# Tuning a minibinder against a bacterial metallopeptidase family protein

Target sequence: MLVTFERHVERALATLPPDLARTLENLAILVEDENPEEPDLFGLFEEQEYLPATITIYRLPLVESFPDPEELEREIRITVLHEVAHYFGIDEDRLTELGYE

Starting binder: QEPLTPEEEELLRLFREDPRAFFRALRRIPPTLREQLKVIRKVAEYAGVRRWIVIKKENGEFELVYAEVAQ

Predicted complex (target, then binder):
Amino acid sequence: MLVTFERHVERALATLPPDLARTLENLAILVEDENPEEPDLFGLFEEQEYLPATITIYRLPLVESFPDPEELEREIRITVLHEVAHYFGIDEDRLTELGYE
Amino acid sequence: QEPLTPEEEELLRLFREDPRAFFRALRRIPPTLREQLKVIRKVAEYAGVRRWIVIKKENGEFELVYAEVAQ
């Protein structure tokens, strides 16, 4: 039973708390193999003038670090939450207090 | 508000009729991610979509996660 990496990303988004999920808007989630300048990086938030915000999720470092599918999906969810925190300017310590780590 | 080009008008019509077909067509038309994102933002604004999230897969396909129309 094989679940694609993008399916894990989609499931991670679906499990965000409803209050947080309702604050997401106009966002592109990009799945890429790795960041060539930072190959160990799991995620990256980027914002440019007149473009939608993007969160890139890097597949290779995640699957290499978390080969167990349940751990992988949890780590994808953590990565998404940390990058969403950048998008909304939410302190990562506050995310920990809300029980997301 | 920037006017739509004729190609963007066809993309808007496609989005309103079948959003999945719009995202499939988007892969072929703009050559770069930057241009694809500009088109998504512009078409969503004209269609009255207030909130949207898309995933661009590693194979280059876009998949719509959700969209919400403004009231």

The structures here are computed rather than measured, so read every binding effect as a prediction.

## Round 1: Arg51 to Leu, Glu58 to Lys

Binder Arg51 hydrogen-bonds to the backbone of target Arg22 and Leu24. Binder Glu58 sits near the target's acidic Glu6 and Asp33 and pairs with its Arg59.

After these mutations, predicted affinity is much lower, and the starting design remains the reference. No reliable pose emerges, but leucine cannot replace arginine's hydrogen bonds, and lysine might repel target Arg59.

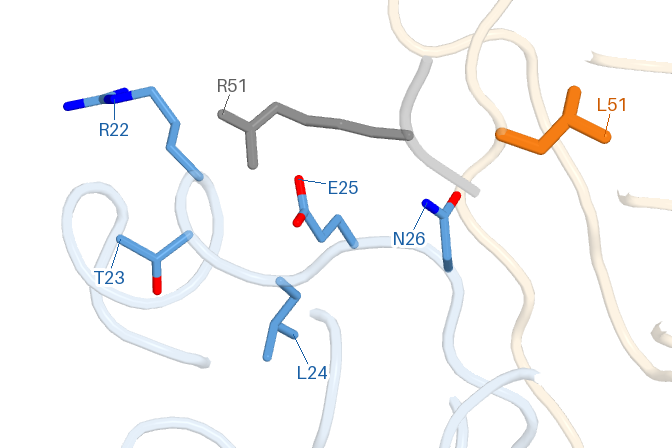
Arg51 to Leu on the earlier pose near target Arg22 and Glu25, with the old side chain gray, the new one orange and target residues blue. Here and below, any dashes link polar atoms that lie close in one sampled model; the text follows the consensus of the predictions, so the two can differ.

## Round 2: Glu9 to Leu, Arg51 to Tyr, Lys56 to Phe

Binder Glu9 has no lasting target contact, and Arg51 also rests on target Glu25. Binder Lys56 pairs its backbone with target Ile29 and Val31 and leans on Leu30.

With these mutations present, the binder's hold is expected to loosen. Docking is uncertain, though losing two positive charges may hurt against an acidic target.

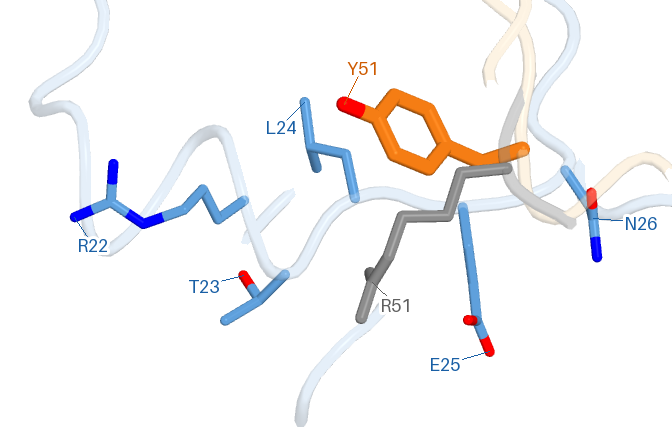
Arg51 to Tyr on the earlier pose, near target Arg22 and Glu25.

## Round 3: Ile55 to Lys, Lys56 to Arg

These neighbors lie in the binder's first strand, where Ile55 nestles against target Glu10, Leu13 and Ile29.

For modelled binding, the pair is harmful, and the pose is unresolved. I suspect Lys55, which brings charge to a partly greasy patch, more than the conservative Arg56.

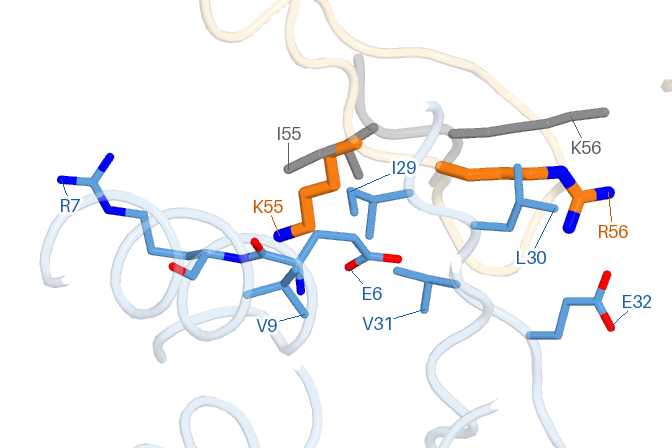
Ile55 to Lys and Lys56 to Arg on the earlier pose, near target Ile29 and Leu30.

## Round 4: Lys38 to Tyr, Glu58 to Ala

Lys38, in the binder's third helix, touches target Leu51. Glu58 is the loop residue near target Glu6, Asp33 and Arg59.

Predicted binding goes up, making this the reference. Tyr38 still touches Leu51, and Ala58 keeps a backbone hydrogen bond to Glu6. Shedding repulsion may outweigh the lost salt bridge, although either mutation could be responsible.

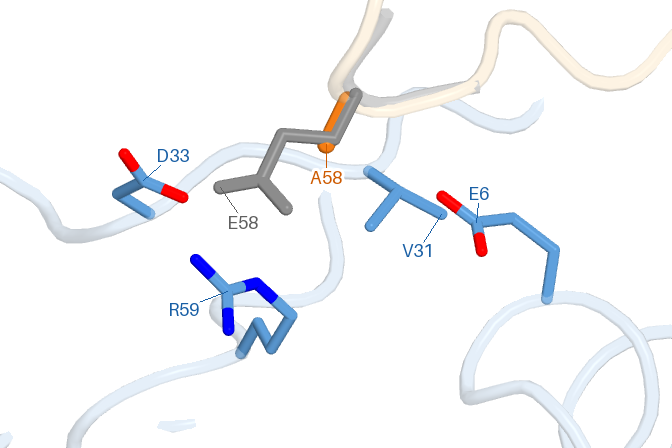
Glu58 to Ala near target Glu6, Asp33 and Arg59.

## Round 5: Arg34 to Asn, Lys56 to Glu

Binder Arg34 contacts target Leu51, while Lys56 runs alongside the target's strand.

After both changes, computed affinity is far lower. Those contacts survive, but Glu56 now sits near target Glu32, so repulsion is a likely cause.

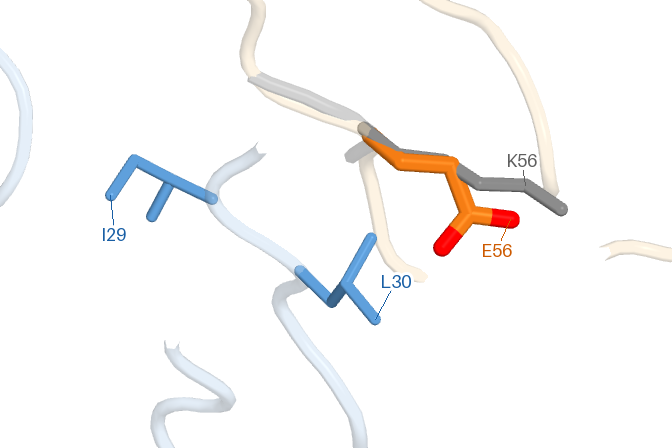
Lys56 to Glu beside target Ile29 and Leu30.

## Round 6: Asp18 to Ser, Ala44 to Phe, Glu63 to Tyr

Binder Asp18 and Ala44 make no consistent target contact. Glu63, in the second strand, lies near target Glu10.

Provided all three are present, the modelled hold tightens, and this becomes the reference. Tyr63 lies against Glu10 and hydrogen-bonds to it. Trading repulsion for a bond plausibly helps, though the other mutations, still off the interface, may contribute.

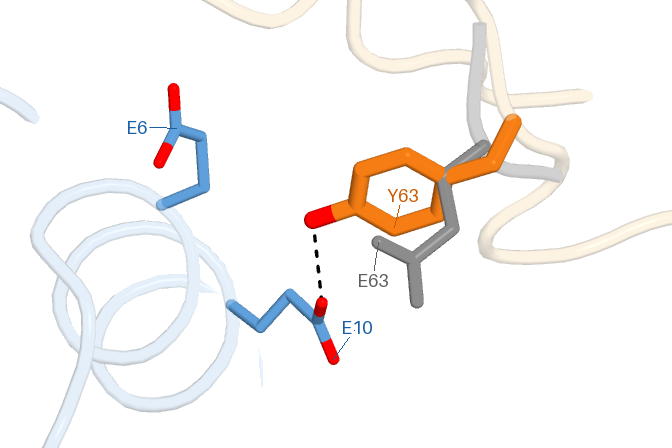
Glu63 to Tyr near target Glu6 and Glu10.

## Round 7: Leu37 to Gln, Lys57 to Glu

Binder Leu37 rests on target Pro52, and Lys57 on target Glu6.

For predicted binding, this is very harmful. Without a trustworthy pose, the likely suspects are a weakened hydrophobic contact and an acid placed beside Glu6.

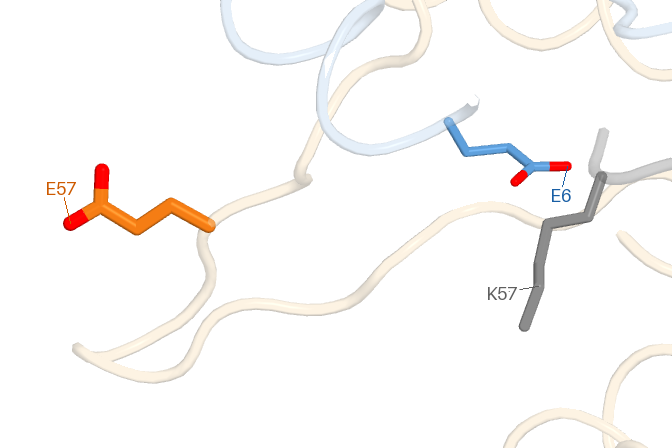
Lys57 to Glu on the earlier pose, beside target Glu6.

## Round 8: Ile53 to His, Ile55 to Arg, Lys56 to Leu

Binder Ile53 touches target Leu24 and Ile29, Ile55 now only grazes the target, and Lys56 meets target Leu30.

Computed binding goes down sharply, with no dependable pose. Polar replacements for both isoleucines probably suit this hydrophobic stretch poorly.

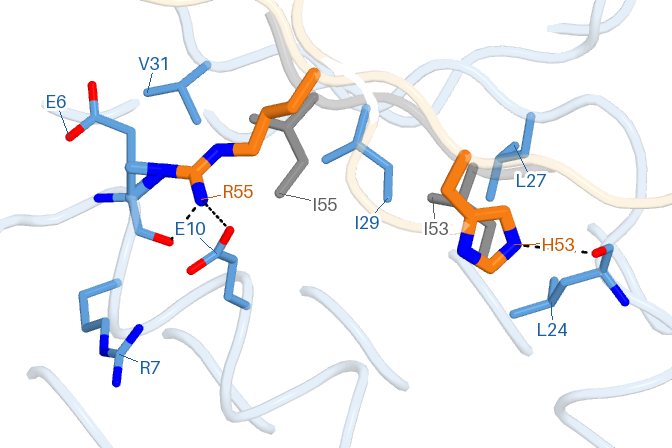
Ile55 to Arg and Ile53 to His near target Glu10, Leu24 and Ile29.

## Round 9: Trp52 to Tyr, Tyr63 to Phe

Binder Trp52 hydrogen-bonds with target Asn26 and Leu27 and covers both, plus Pro52. Tyr63 bonds to target Glu10.

After these swaps, predicted affinity is lower. Tyr52 loses the bonds to Asn26, and Phe63, lacking a hydroxyl, only brushes Glu10. Both losses could matter.

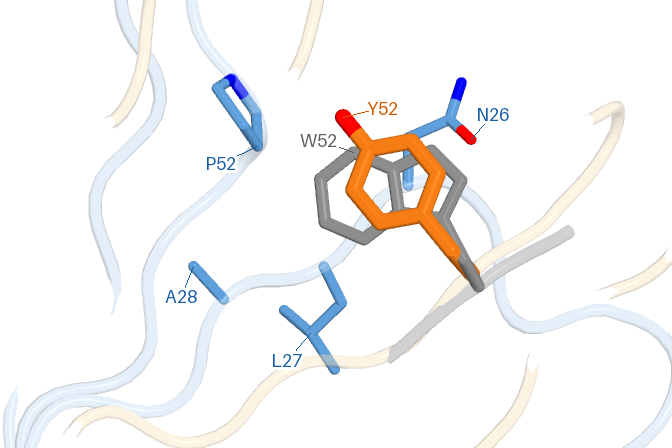
Trp52 to Tyr near target Asn26, Leu27 and Pro52.

## Round 10: Lys56 to Ile, Ala58 to Ile, Tyr63 to Met

These binder residues meet target Leu30, Glu6 and Glu10, respectively.

With all three changed, the hold is expected to loosen greatly. No clear pose results, but nonpolar side chains are probably poor partners for the nearby acids.

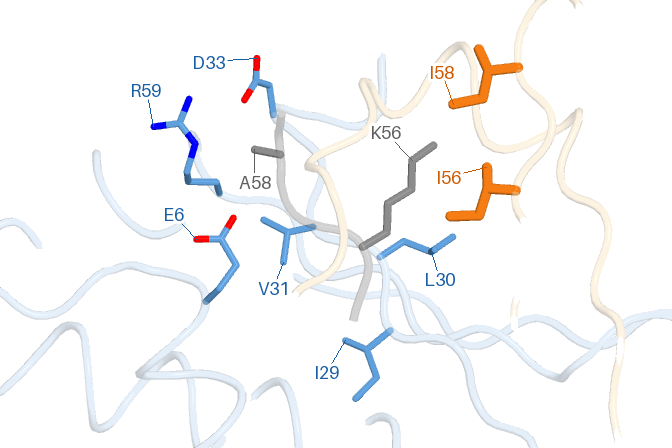
Lys56 to Ile and Ala58 to Ile on the earlier pose, near target Leu30 and Glu6.

## Round 11: Tyr38 to Lys, Arg51 to Leu

Binder Tyr38 skims target Tyr50 and Leu51, and Arg51 bonds to the backbone of target Arg22.

For modelled binding, the combination is harmful. Lys38 contacts target Leu51. The binder's new leucine touches Arg22 and Glu25 without that hydrogen bond, which may explain the decline.

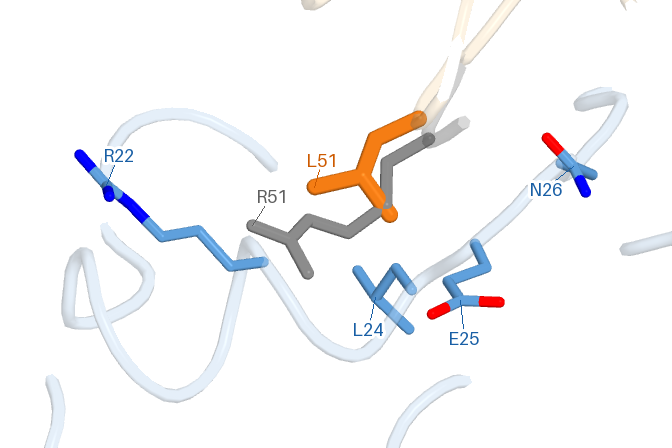
Arg51 to Leu near target Arg22 and Glu25.

## Round 12: Arg41 to Leu, Ala58 to Leu

Binder Arg41 bonds to the backbone of target Tyr50 and leans on Pro52. Ala58's backbone bonds to target Glu6.

Predicted binding drops steeply. Leu41 touches target Leu51 and Pro52, Leu58 loses regular contact, and binder Leu37 leaves Pro52. Greasy contact apparently cannot replace the hydrogen bonds.

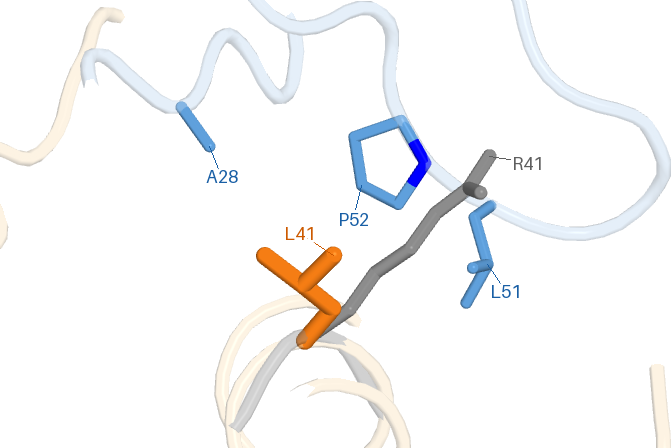
Arg41 to Leu near target Leu51 and Pro52, with the old binder laid onto the new pose.

## Round 13: Leu37 to Ser, Arg51 to Lys

Binder Leu37 covers target Pro52, while Arg51 reaches target Arg22 and Glu25.

After these mutations, computed affinity is much lower and the pose is uncertain. Serine is probably too small and polar, and lysine may not reproduce arginine's bonding geometry.

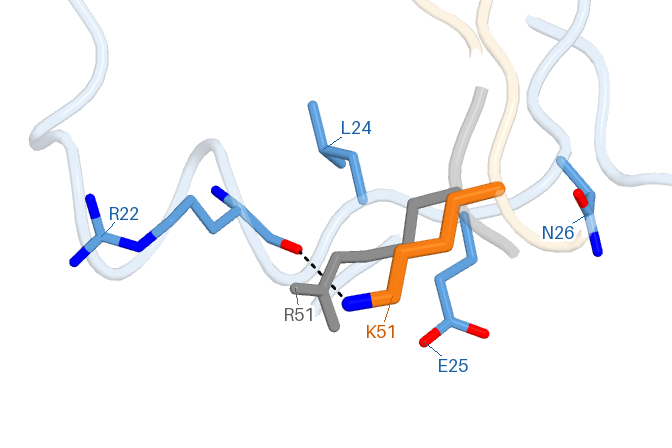
Arg51 to Lys near target Arg22 and Glu25.

## Round 14: Leu37 to Ala, Arg41 to Ala, Ala58 to Ile

Binder Leu37 and Arg41 both press on target Pro52, and Ala58 adjoins target Glu6.

Provided these changes are present, the predicted hold loosens dramatically. No convincing pose appears, perhaps because the alanines leave Pro52 poorly covered.

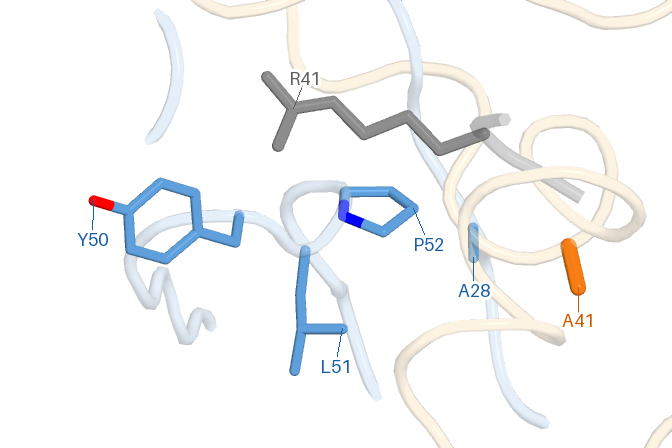
Arg41 to Ala on the earlier pose, near target Tyr50 and Pro52.

## Round 15: Arg41 to Tyr, Arg51 to Asp, Trp52 to Ile

Binder Arg41, Arg51 and Trp52 hydrogen-bond to target Tyr50, Arg22 and Asn26, respectively.

For computed binding, the trio is very harmful. Tyr41 bonds to the backbone of target Leu27 instead, Asp51 approaches target Glu25, and Ile52 makes only glancing contact. Repulsion and lost strand pairing likely outweigh the new bond.

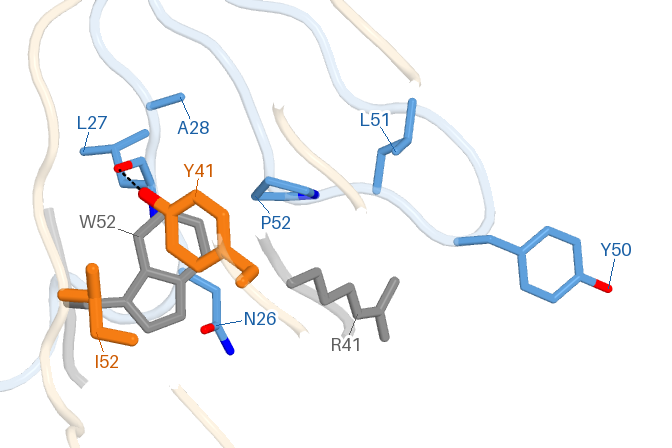
Trp52 to Ile and Arg41 to Tyr near target Asn26, Leu27 and Pro52.

## Round 16: Leu33 to Phe, Leu37 to His, Ile55 to Val

Binder Leu33 touches target Leu30, Leu37 touches Pro52, and Ile55 lightly brushes Ile29 and its surroundings.

Modelled binding falls a long way. Both new rings reach target Ala28, and Val55 contacts Ile29, yet binder Trp52 loses its backbone pairing with Asn26. The rings may disturb the strand, but the contacts hardly explain so large a drop.

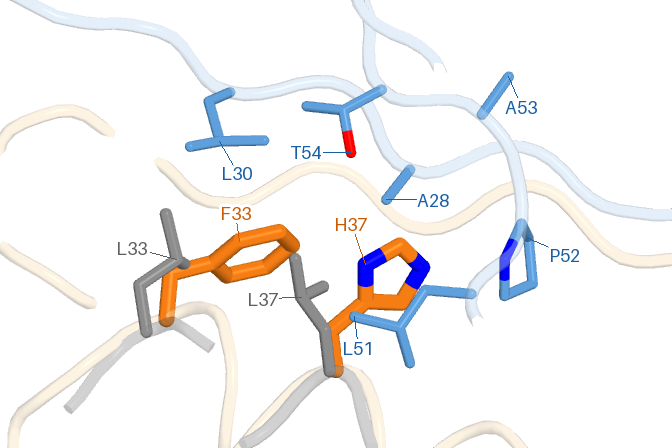
Leu37 to His and Leu33 to Phe near target Ala28, Leu30 and Pro52.

## Round 17: Pro30 to Leu, Gln36 to Arg

Binder Pro30 is in a loop and Gln36 in the third helix, and neither has a steady partner on the target.

After both mutations, predicted affinity is higher, and this becomes the reference. Neither new residue engages the target, but binder Lys56 gains a salt bridge with target Glu32 and a bond to Val31's backbone, and Tyr38 settles on target Tyr50. The effect looks indirect, and its cause is unclear.

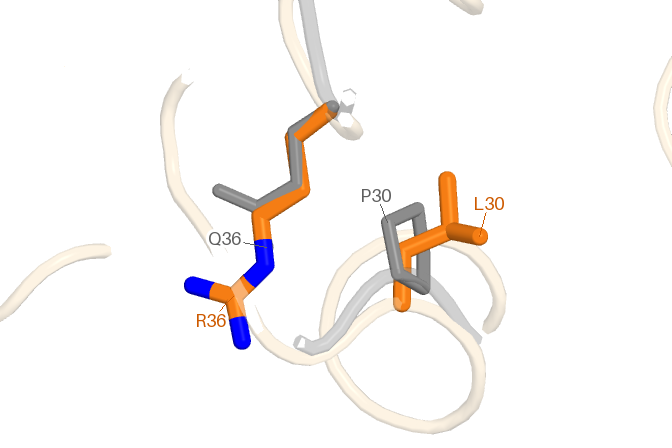
Pro30 to Leu and Gln36 to Arg, with no target residue close enough to draw.

## Round 18: Arg41 to Glu, Arg51 to Lys, Ile53 to Val

Binder Arg41 now bonds to the backbone of target Leu51, Arg51 to that of Arg22, and Ile53 touches target Leu24.

With these mutations, the hold is expected to loosen severely, and no credible pose remains. Glutamate cannot donate arginine's hydrogen bond, which may compound the two subtler changes.

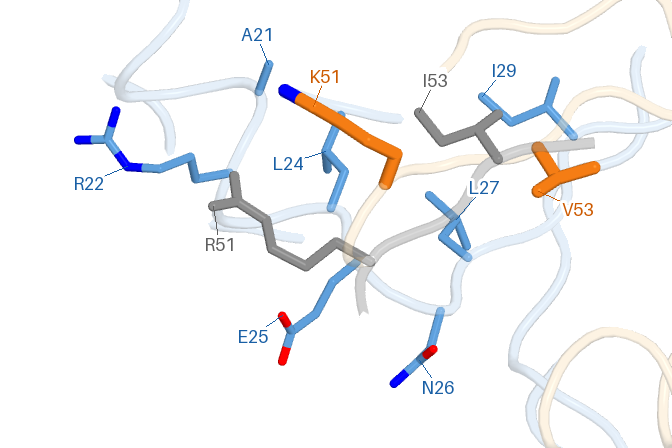
Arg51 to Lys and Ile53 to Val near target Arg22, Leu24 and Glu25.

## What this target wants from a binder

The best design comes from round 17 and carries the mutations of rounds 4, 6 and 17. Its modelled interface is confident, and its predicted binding is far better than at the start.

Final binder: QEPLTPEEEELLRLFRESPRAFFRALRRILPTLRERLYVIRKVFEYAGVRRWIVIKKANGEFYLVYAEVAQ

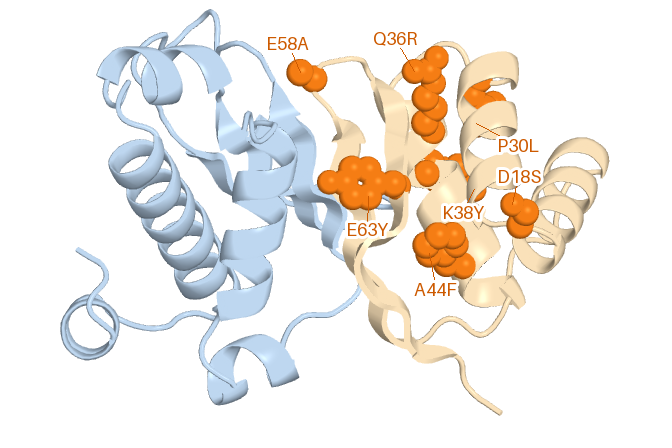
The final complex, with the target pale blue, the binder pale orange and side chains that differ from the start as orange spheres.

Every round changes several residues, so individual preferences are inferences. The predictions favor a strand that pairs through binder Trp52, Val54 and Lys56 with the target's backbone from Asn26 to Val31. They favor arginine at binder position 51 to bond with target Arg22's backbone, a large ring at 52, isoleucine at 53 and 55, and lysine at 56 for target Glu32.

On the helix, they favor hydrophobic Leu37 against target Pro52, with Arg41 donating a hydrogen bond to that loop's backbone and Arg34 and Tyr38 alongside. Near target Glu6 and Glu10, they favor binder Lys57, a small neutral residue at 58 and tyrosine's hydroxyl at 63.

They argue against acids at binder positions 41, 51, 56, 57, 58 and 63, polar or tiny residues at 37, and bulky ones at 58.